Reading an antibody interface on a carbon-nitrogen hydrolase

The target, a nitrilase-related carbon-nitrogen hydrolase from Actinomycetes, possibly one domain of it: MGENLVVAAVQPRVLDGDVEANVASHAESIISADARLVVFPELSLTGYRVDAEPVDLAGDAVAELVRACAATRSVALAGAPVETPGGRFIAMVRVDAAGVTVAYRKTF

The starting antibody Fv: VH: EVQLVESGGGLVQPGGSLRLSCAASGFTFSIYLMHWVRQAPGKGLEWVAYILPKNGNTYYADSVKGRFTISADTSKNTAYLQMNSLRAEDTAVYYCAREGPFSTRQAGTPDYWGQGTLVTVSS VL: DIQMTQSPSSLSASVGDRVTITCRASQSVSSLFAWYQQKPGKAPKLLIYSATSLQSGVPSRFSGSRSGTDFTLTISSLQPEDFATYYCQQGMDDLYTFGQGTKVEIK

This is the structural model for those sequences.
Amino acid sequence: MGENLVVAAVQPRVLDGDVEANVASHAESIISADARLVVFPELSLTGYRVDAEPVDLAGDAVAELVRACAATRSVALAGAPVETPGGRFIAMVRVDAAGVTVAYRKTF
Amino acid sequence: EVQLVESGGGLVQPGGSLRLSCAASGFTFSIYLMHWVRQAPGKGLEWVAYILPKNGNTYYADSVKGRFTISADTSKNTAYLQMNSLRAEDTAVYYCAREGPFSTRQAGTPDYWGQGTLVTVSS
Amino acid sequence: DIQMTQSPSSLSASVGDRVTITCRASQSVSSLFAWYQQKPGKAPKLLIYSATSLQSGVPSRFSGSRSGTDFTLTISSLQPEDFATYYCQQGMDDLYTFGQGTKVEIK
Repeated sequence: MGENLVVAAVQPRVLDGDVEANVASHAESIISADARLVVFPELSLTGYRVDAEPVDLAGDAVAELVRACAATRSVALAGAPVETPGGRFIAMVRVDAAGVTVAYRKTF
Repeated sequence: EVQLVESGGGLVQPGGSLRLSCAASGFTFSIYLMHWVRQAPGKGLEWVAYILPKNGNTYYADSVKGRFTISADTSKNTAYLQMNSLRAEDTAVYYCAREGPFSTRQAGTPDYWGQGTLVTVSS
Repeated sequence: DIQMTQSPSSLSASVGDRVTITCRASQSVSSLFAWYQQKPGKAPKLLIYSATSLQSGVPSRFSGSRSGTDFTLTISSLQPEDFATYYCQQGMDDLYTFGQGTKVEIK
């Protein structure tokens, strides 16, 4: 008998262009969910504007998500535009107690 | 109206045990990180442990691992610190503190504190 | 472990003075950083969270700033009720570290 993986799909209220508010609502959802994997919609960290400023995955804005995952010992998937030397893309990022990484890129 | 009230402090001999309680009110206890922080007489603040009451996840300072156990009872809105194998250096005022809510960008920040309970470990 | 080094350990000042207290983290703590005030016989009181954000009910003469791993608490015009000990604190890891404290005394 294997362990069940409890997954939550969460749709917090998203404020276009307000990454700090969206991070706070995502962190609250991670704390409140009773799940080991919490999945958020595409572009949930910035809102549904494809022209939103890219999120710095090593920056201050996402550190609170890392803390929420550490406290709950969970993993979160969230959507954001990111920028690399090779260009800007829309990504699903994986958040856990160790930090934030790109899980999936969407190329248009 | 967040309130945290510690109790259970007192005089105990080295090697002894003591259990502290922190009765909480004014917030949804199960989803806030709850901390113990201590202050030896005339010294600075030292973090001891935290718990997330909803799932029982705990973290400890190295100085207390294996001797102290933090726990929570969500039905009583109360956090506990069971202190075993007490040493003279454990003498301190023990504060209970709530970490600020993630919804207000206060992660990592104890925002409301009780008034503390004194633990004295002395022969 | 993340170490928090506060400076100075104590200072003397007069009412009306501008007071600056610094805290250095041994590694990045992002903005998961706070300042506390503690008066004798009382619990610590949160002043600044998220490195620069003023806690509700705290007078605007208090401000926090950050440059990399260097954090500063400033009291723009010291008042009689501000004589206390001040602590910095990081919350980036699961080990929550306080600085050793800065005692602000009446000159």

The site is mainly helical, covering target residues from Glu20 to Ser32 and Asp60 to Thr72, with adjoining loops that include Arg73. It mixes acidic, basic and nonpolar side chains. Numbering is sequential along each chain, not by an antibody convention. All structures and outcomes here are computed predictions, not laboratory measurements. Each mutant is built from and compared with the reference, the best design so far.

1. Problem: What follows from changing heavy-chain asparagine 55 to aspartate and light-chain serine 30 to threonine? Asn55 grazes target Ala71 and Thr72, while Ser30 rests on target Asp60.

Solution: The pair is predicted to be severely damaging. No reliable pose emerges, so these modest chemical changes have no new contacts to explain the loss.

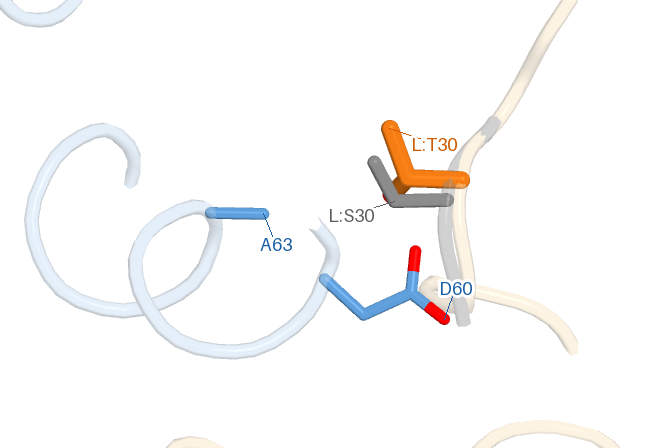
Light-chain serine 30 to threonine, overlaid on the reference pose near target Asp60 and Ala63, with the old side chain gray, the new orange and target residues blue. Throughout, dashed lines are the polar contacts of just the one model drawn; the text follows the consensus of the predictions, so the two can differ.

2. Problem: How does the design fare with heavy-chain serine 103 to histidine and arginine 105 to tyrosine? In CDR-H3, Ser103 packs against target Glu28, and Arg105 forms salt bridges with target Glu20 and Glu64.

Solution: It ranks worse. His103 adds a backbone hydrogen bond to target Glu28, and Tyr105 lies against target Glu20, Ala21 and Ala24. The salt bridges vanish, as does the bond from heavy-chain Lys54 to the target Ile31 backbone. Neutral packing probably cannot replace charge pairing here.

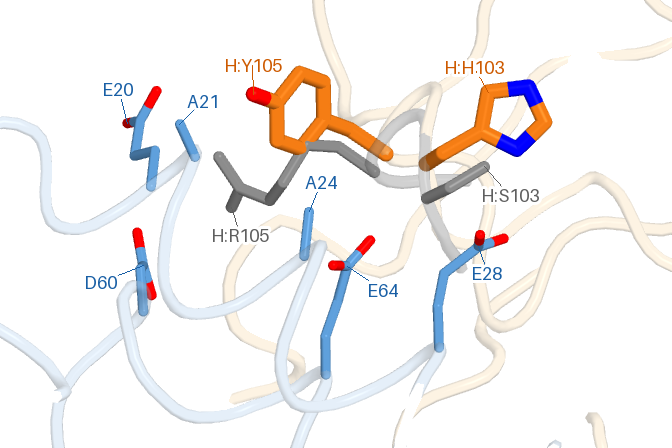
Heavy-chain arginine 105 to tyrosine and serine 103 to histidine, with target Glu20, Glu28 and Glu64.

3. Problem: What happens with heavy-chain leucine 52 to proline and asparagine 57 to arginine, plus light-chain glycine 91 to arginine and aspartate 93 to histidine? Leu52 packs on target Thr72, and Asn57 bonds to the target Ala71 backbone beside Arg73. Gly91 bonds through its backbone to target Arg67, which Asp93 only brushes.

Solution: The mutant ranks far worse and lacks a dependable pose. Placing arginines near target arginines may cause repulsion, though no substitution is tested alone.

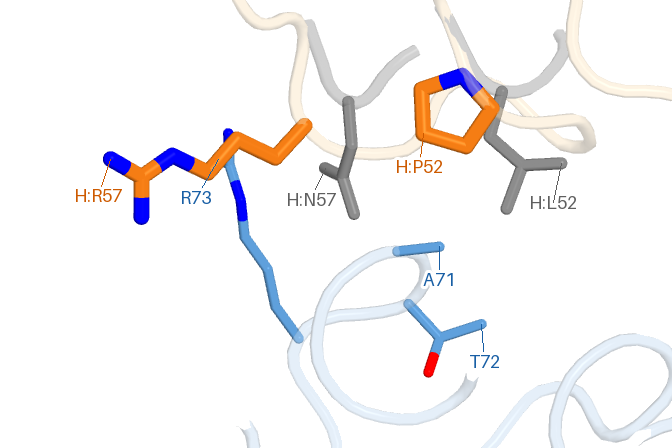
Heavy-chain asparagine 57 to arginine and leucine 52 to proline, overlaid on the reference pose by target Ala71, Thr72 and Arg73.

4. Problem: What about heavy-chain tyrosine 59 to lysine and serine 103 to threonine, with light-chain serine 30 to threonine and tyrosine 96 to tryptophan? Tyr59 hydrogen-bonds to target Arg73 and the Ala70 backbone. Ser103 meets target Glu28, Ser30 meets target Asp60, and Tyr96 skims target Arg67.

Solution: Heavy damage is predicted, with no trustworthy pose. Lysine may be unwelcome beside target Arg73, but the other substitutions could contribute.

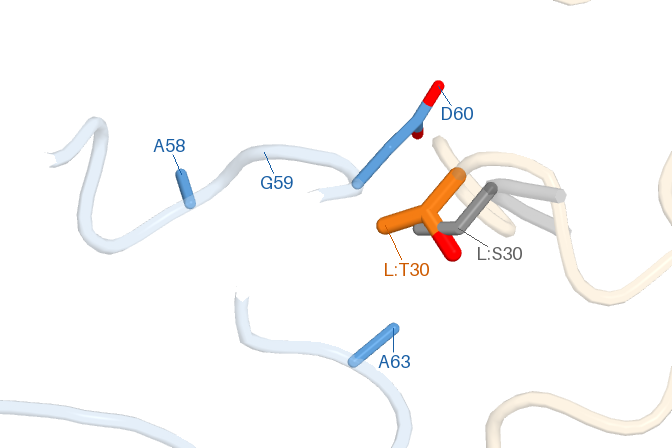
Light-chain serine 30 to threonine, near target Asp60 and Ala63.

5. Problem: How do heavy-chain serine 103 to glutamate and light-chain leucine 32 to glutamate perform? Ser103 touches target Glu28, and Leu32 packs against target Ala63 and Arg67.

Solution: They rank much worse, leaving the pose uncertain. Glu103 would face another acid, and Glu32 would put charge on a nonpolar contact. Either might be costly.

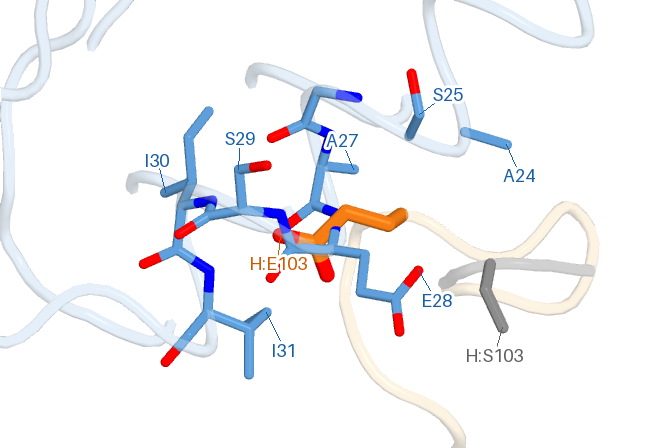
Heavy-chain serine 103 to glutamate, overlaid on the reference pose beside target Ala24, Ala27 and Glu28.

6. Problem: What comes of heavy-chain phenylalanine 102 to valine and light-chain aspartate 94 to tyrosine? Phe102 sits among target Ala27, Ile31, Arg67 and Ala68, while Asp94 forms a salt bridge with that arginine.

Solution: The combination is predicted to be very damaging, and no convincing complex forms. Valine probably underfills the patch between the helices, while tyrosine gives up the charge pair.

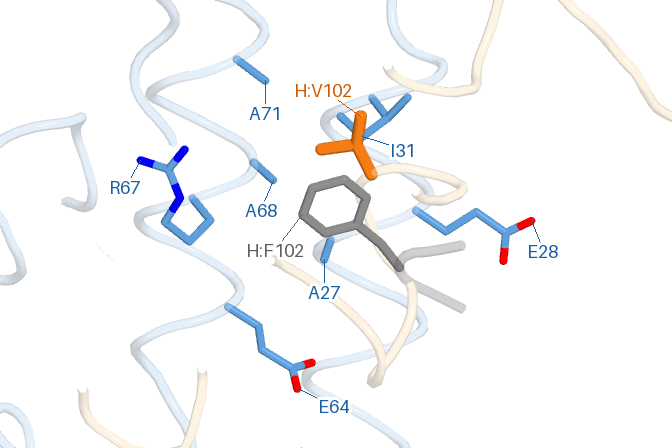
Heavy-chain phenylalanine 102 to valine, overlaid on the reference pose among target Ala27, Ile31, Arg67 and Ala68.

7. Problem: Where do heavy-chain isoleucine 31 to glutamine and asparagine 57 to tyrosine lead? Heavy-chain Ile31 has only a glancing contact with target Ile31, while Asn57 bonds to the target Ala71 backbone.

Solution: The mutant ranks far below the reference, with no settled pose. A bulky ring may be unable to reproduce the short amide's bond.

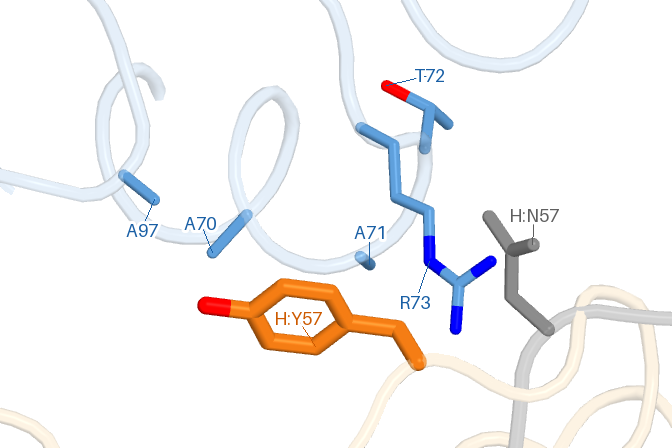
Heavy-chain asparagine 57 to tyrosine, near target Ala70, Ala71 and Arg73.

8. Problem: What is the effect of heavy-chain isoleucine 31 to leucine and light-chain serine 30 to tyrosine? The isoleucine grazes target Ile31, and the serine packs on target Asp60.

Solution: This pair ranks worse. Leu31 remains peripheral, while Tyr30 leaves target Asp60 for Ala63. Heavy-chain Gln106 gains a backbone bond to target Glu64, but heavy-chain Lys54 loses its bond to target Ile31. The lost contacts may outweigh the gains.

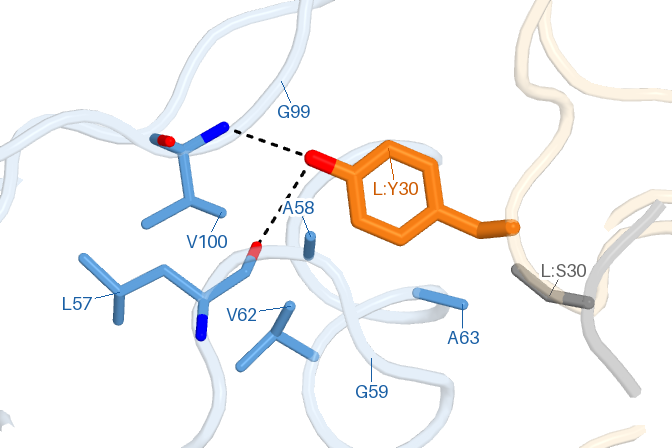
Light-chain serine 30 to tyrosine, near target Gly59, Val62 and Ala63.

9. Problem: How do heavy-chain arginine 105 to lysine and light-chain leucine 32 to phenylalanine compare with the reference? Arg105 pairs with target Glu20 and Glu64, and Leu32 lies on target Ala63 and Arg67.

Solution: They rank far worse, without a credible pose. Lysine keeps the charge, so the loss may reflect arginine's broader bonding geometry or crowding by phenylalanine.

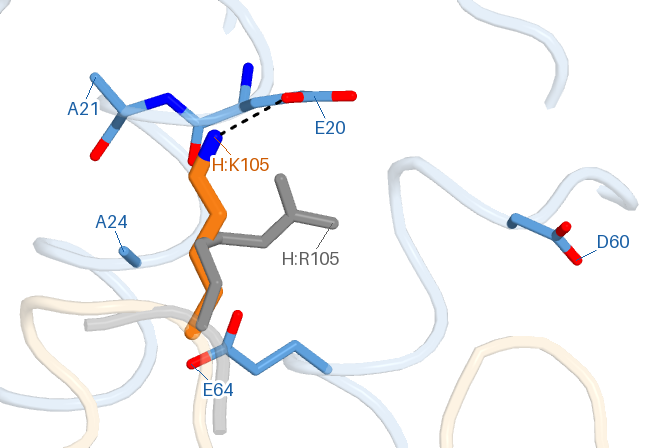
Heavy-chain arginine 105 to lysine, with target Glu20 and Glu64.

10. Problem: What if heavy-chain asparagine 57 to arginine accompanies light-chain leucine 32 to phenylalanine? Asn57 contacts target Ala71 and Arg73, and Leu32 contacts target Ala63 and Arg67.

Solution: Severe damage is predicted, and the pose is unresolved. Both substitutions appeared in earlier poorly ranked mutants, so both are suspect, though neither is isolated.

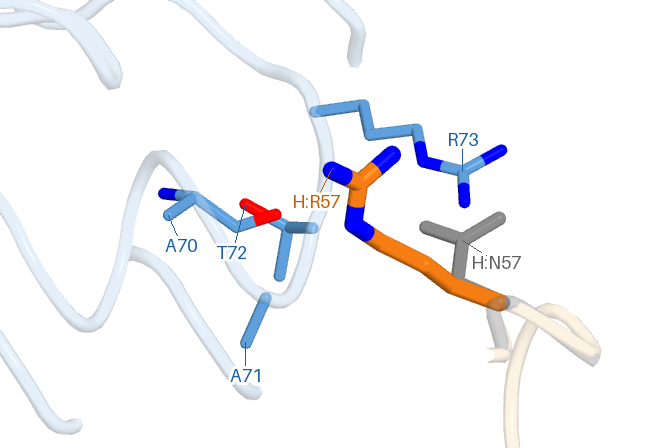
Heavy-chain asparagine 57 to arginine, overlaid on the reference pose near target Ala71 and Arg73.

11. Problem: What results from heavy-chain phenylalanine 102 to proline, serine 103 to aspartate, arginine 105 to serine and alanine 107 to glycine? Phe102 covers the patch around target Ile31, and Ser103 touches target Glu28. Arg105 and Ala107 meet target Glu64, with Arg105 also reaching target Glu20.

Solution: The mutant ranks much worse and cannot be placed reliably. CDR-H3 loses its ring and positive charge while gaining an acid, probably a poor match for this glutamate-rich surface.

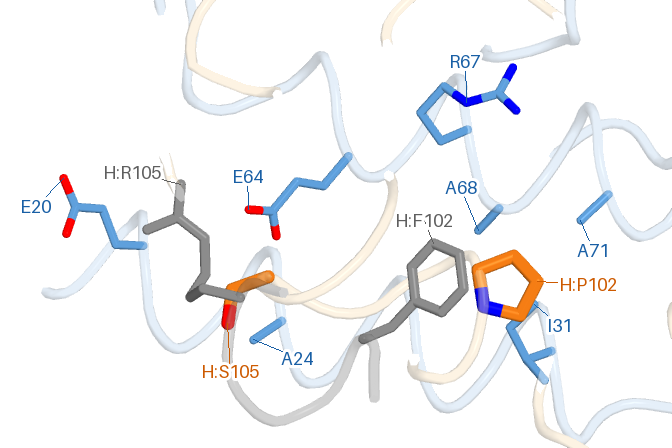
Heavy-chain phenylalanine 102 to proline and arginine 105 to serine, overlaid on the reference pose with target Glu20, Ile31 and Glu64.

12. Problem: What do heavy-chain isoleucine 31 to valine and asparagine 57 to glutamate do? The isoleucine brushes target Ile31, while Asn57 bonds to the target Ala71 backbone and packs on Arg73.

Solution: They are predicted to be highly damaging, with no firm pose. Glutamate could complement target Arg73 but cannot donate a hydrogen bond as asparagine does. Every replacement of Asn57 has fared badly, always alongside other changes.

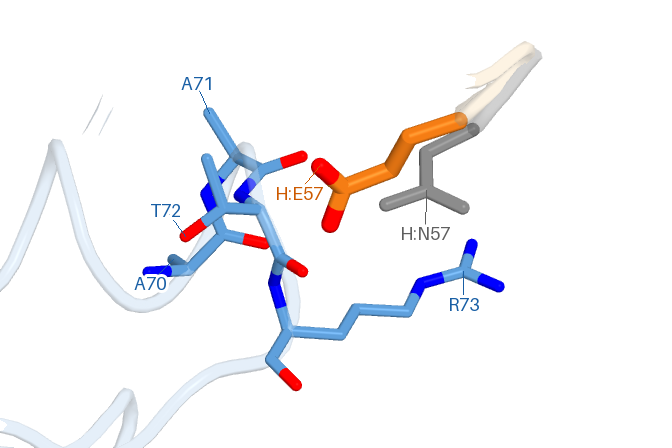
Heavy-chain asparagine 57 to glutamate, overlaid on the reference pose by target Ala71 and Arg73.

13. Problem: How does CDR-L3 respond to light-chain glycine 91 to asparagine and tyrosine 96 to phenylalanine? The Gly91 backbone bonds to target Arg67, which Tyr96 touches lightly.

Solution: The design ranks far worse, and its placement is unclear. Position 91 may have little room for a side chain, although the missing hydroxyl at 96 could also matter.

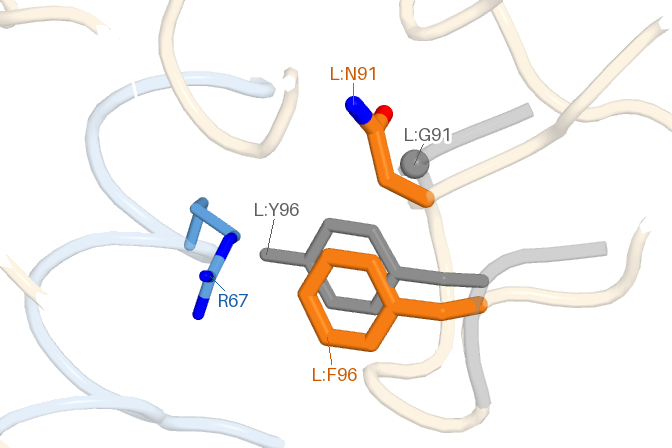
Light-chain tyrosine 96 to phenylalanine and glycine 91 to asparagine, beside target Arg67.

14. Problem: What follows from light-chain serine 30 to proline and serine 31 to asparagine? Both CDR-L1 serines rest against target Asp60.

Solution: The mutant ranks worse. Pro30 packs on target Asp60 and Ala63, and Asn31 hydrogen-bonds to that aspartate. However, heavy-chain Lys54 loses its bond to target Ile31, and heavy-chain Arg105 its salt bridge with target Glu20. Local gains seem to be offset across the interface.

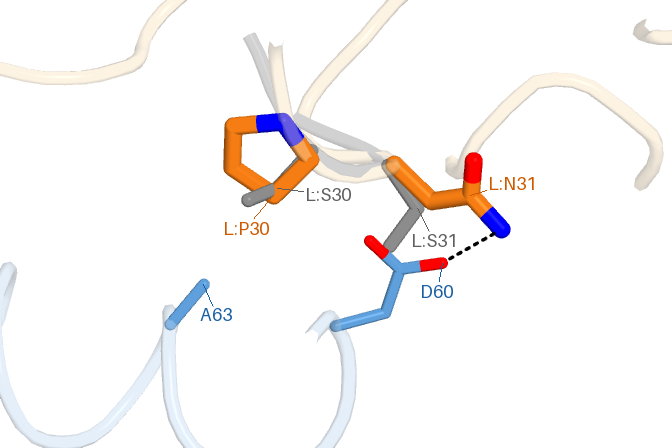
Light-chain serine 30 to proline and serine 31 to asparagine, with target Asp60 and Ala63.

15. Problem: What happens with heavy-chain aspartate 111 to alanine and light-chain aspartate 93 to serine? Asp111 has no steady target contact, and Asp93 grazes target Arg67.

Solution: The pair is predicted to be advantageous and becomes the reference. Ala111 still lacks steady contact and Ser93 stays marginal, but heavy-chain Tyr50 gains a hydrogen bond to target Arg67. Shedding negative charge may suit this acidic site, though the direct contacts explain little.

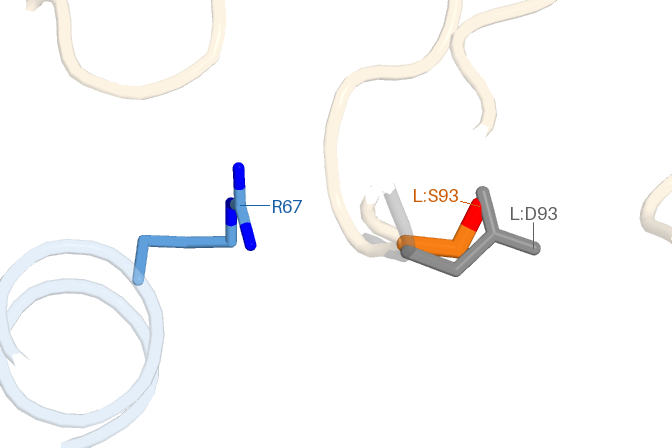
Light-chain aspartate 93 to serine, near target Arg67.

16. Problem: What about heavy-chain threonine 58 to leucine and proline 110 to leucine, with light-chain serine 30 to histidine and serine 50 to threonine? The Thr58 backbone bonds to target Arg73, and Ser30 packs on target Asp60. Pro110 and Ser50 make no lasting target contact.

Solution: This mutant ranks better, and its substitutions carry forward. His30 hydrogen-bonds to target Asp60 and packs on both it and Ala63, a plausible but unisolated benefit. Leu58 merely brushes target Arg73, Thr50 grazes target Glu64, and Leu110 makes no steady contact. Heavy-chain Asn57 gains a bond to target Ala70 and light-chain Met92 to target Arg67, while heavy-chain Tyr50, Lys54 and Tyr59 lose bonds.

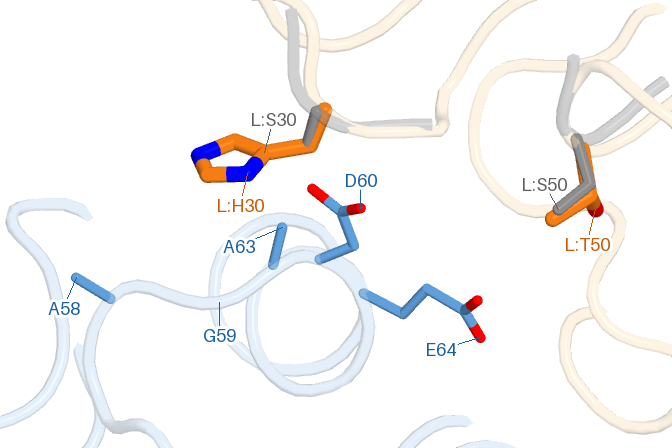
Light-chain serine 30 to histidine and serine 50 to threonine, with target Asp60, Ala63 and Glu64.

17. Problem: How do heavy-chain phenylalanine 102 to tyrosine and light-chain tyrosine 96 to arginine fare? Phe102 packs on target Ala27, Ile31, Arg67 and Ala68, and Tyr96 by now hydrogen-bonds to that arginine.

Solution: They are predicted to be advantageous, giving a new reference. Tyr102 keeps the packing and adds a backbone bond to target Glu28. Arg96 lies against target Arg67 despite their like charges. Heavy-chain Tyr50 and Ala107 gain contacts with that arginine as light-chain Leu32 and Gly91 lose theirs. Nearby light-chain Asp94 may soften the repulsion, but neither substitution can be credited alone.

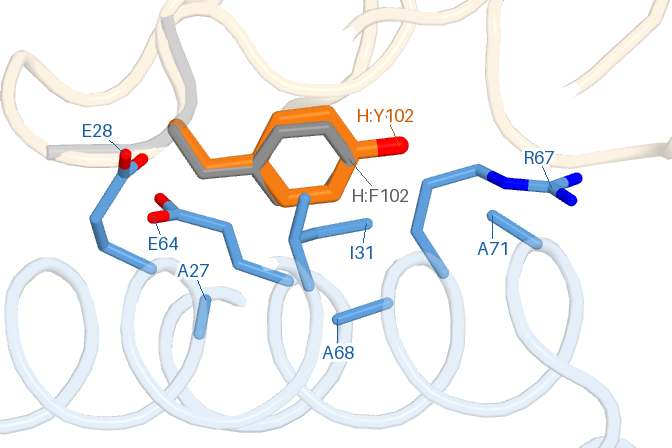
Heavy-chain phenylalanine 102 to tyrosine, among target Ala27, Glu28, Ile31, Arg67 and Ala68.

18. Problem: What comes of heavy-chain leucine 52 to glutamate and tyrosine 102 to glycine? Leu52 packs on target Thr72, while Tyr102 fills the patch around target Ile31 and bonds to target Glu28.

Solution: The mutant ranks far worse and adopts a different pose. Glu52 only skims target Arg73, and Gly102 grazes target Thr72 and Arg73. Removing the ring probably frees an anchor, though the new charge may contribute.

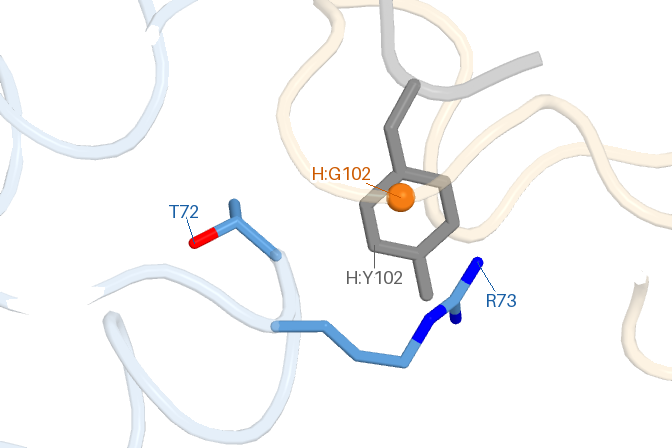
Heavy-chain tyrosine 102 to glycine, with the reference binder overlaid on the new pose near target Thr72 and Arg73.

The best design is mutant 17, which includes the substitutions of mutants 15 and 16. It ranks far better than the start and has a confidently predicted interface.

Its sequences: VH: EVQLVESGGGLVQPGGSLRLSCAASGFTFSIYLMHWVRQAPGKGLEWVAYILPKNGNLYYADSVKGRFTISADTSKNTAYLQMNSLRAEDTAVYYCAREGPYSTRQAGTLAYWGQGTLVTVSS VL: DIQMTQSPSSLSASVGDRVTITCRASQSVHSLFAWYQQKPGKAPKLLIYTATSLQSGVPSRFSGSRSGTDFTLTISSLQPEDFATYYCQQGMSDLRTFGQGTKVEIK

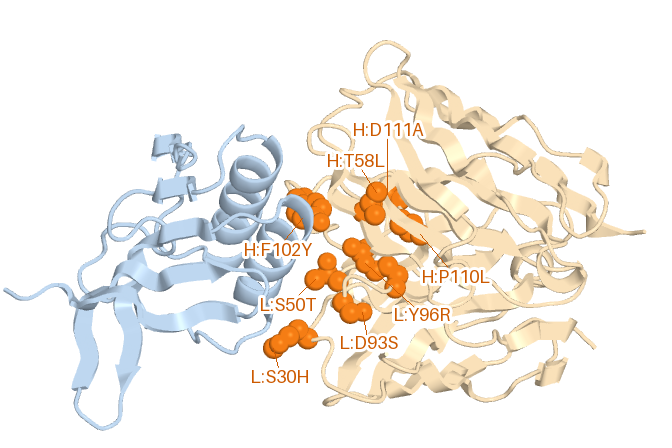
The whole final complex, with the target pale blue, the binder pale orange and side chains that differ from the start as orange spheres.

The predictions favor an aromatic ring at heavy-chain 102, against target Ala27, Ile31, Arg67 and Ala68, and arginine at heavy-chain 105, facing target Glu20 and Glu64. Target Arg67 is a hub, met by a salt bridge from light-chain Asp94 and hydrogen bonds from heavy-chain Tyr50 and the light-chain Met92 and Ser93 backbones. Target Asp60 suits a hydrogen-bonding histidine at light-chain 30 and the charge of light-chain framework Arg66. Heavy-chain Lys54, Asn55 and Asn57 supply polar side chains for exposed target backbone, while leucines at heavy-chain 33 and 52 and light-chain 32 cover target Ala71, Thr72 and Ala63.

The predictions disfavor shrinking heavy-chain 102, placing acids beside target Glu28, replacing heavy-chain Asn57 or Arg105 or light-chain Leu32, and enlarging light-chain Gly91. Since every mutant combines substitutions, these preferences remain inferences.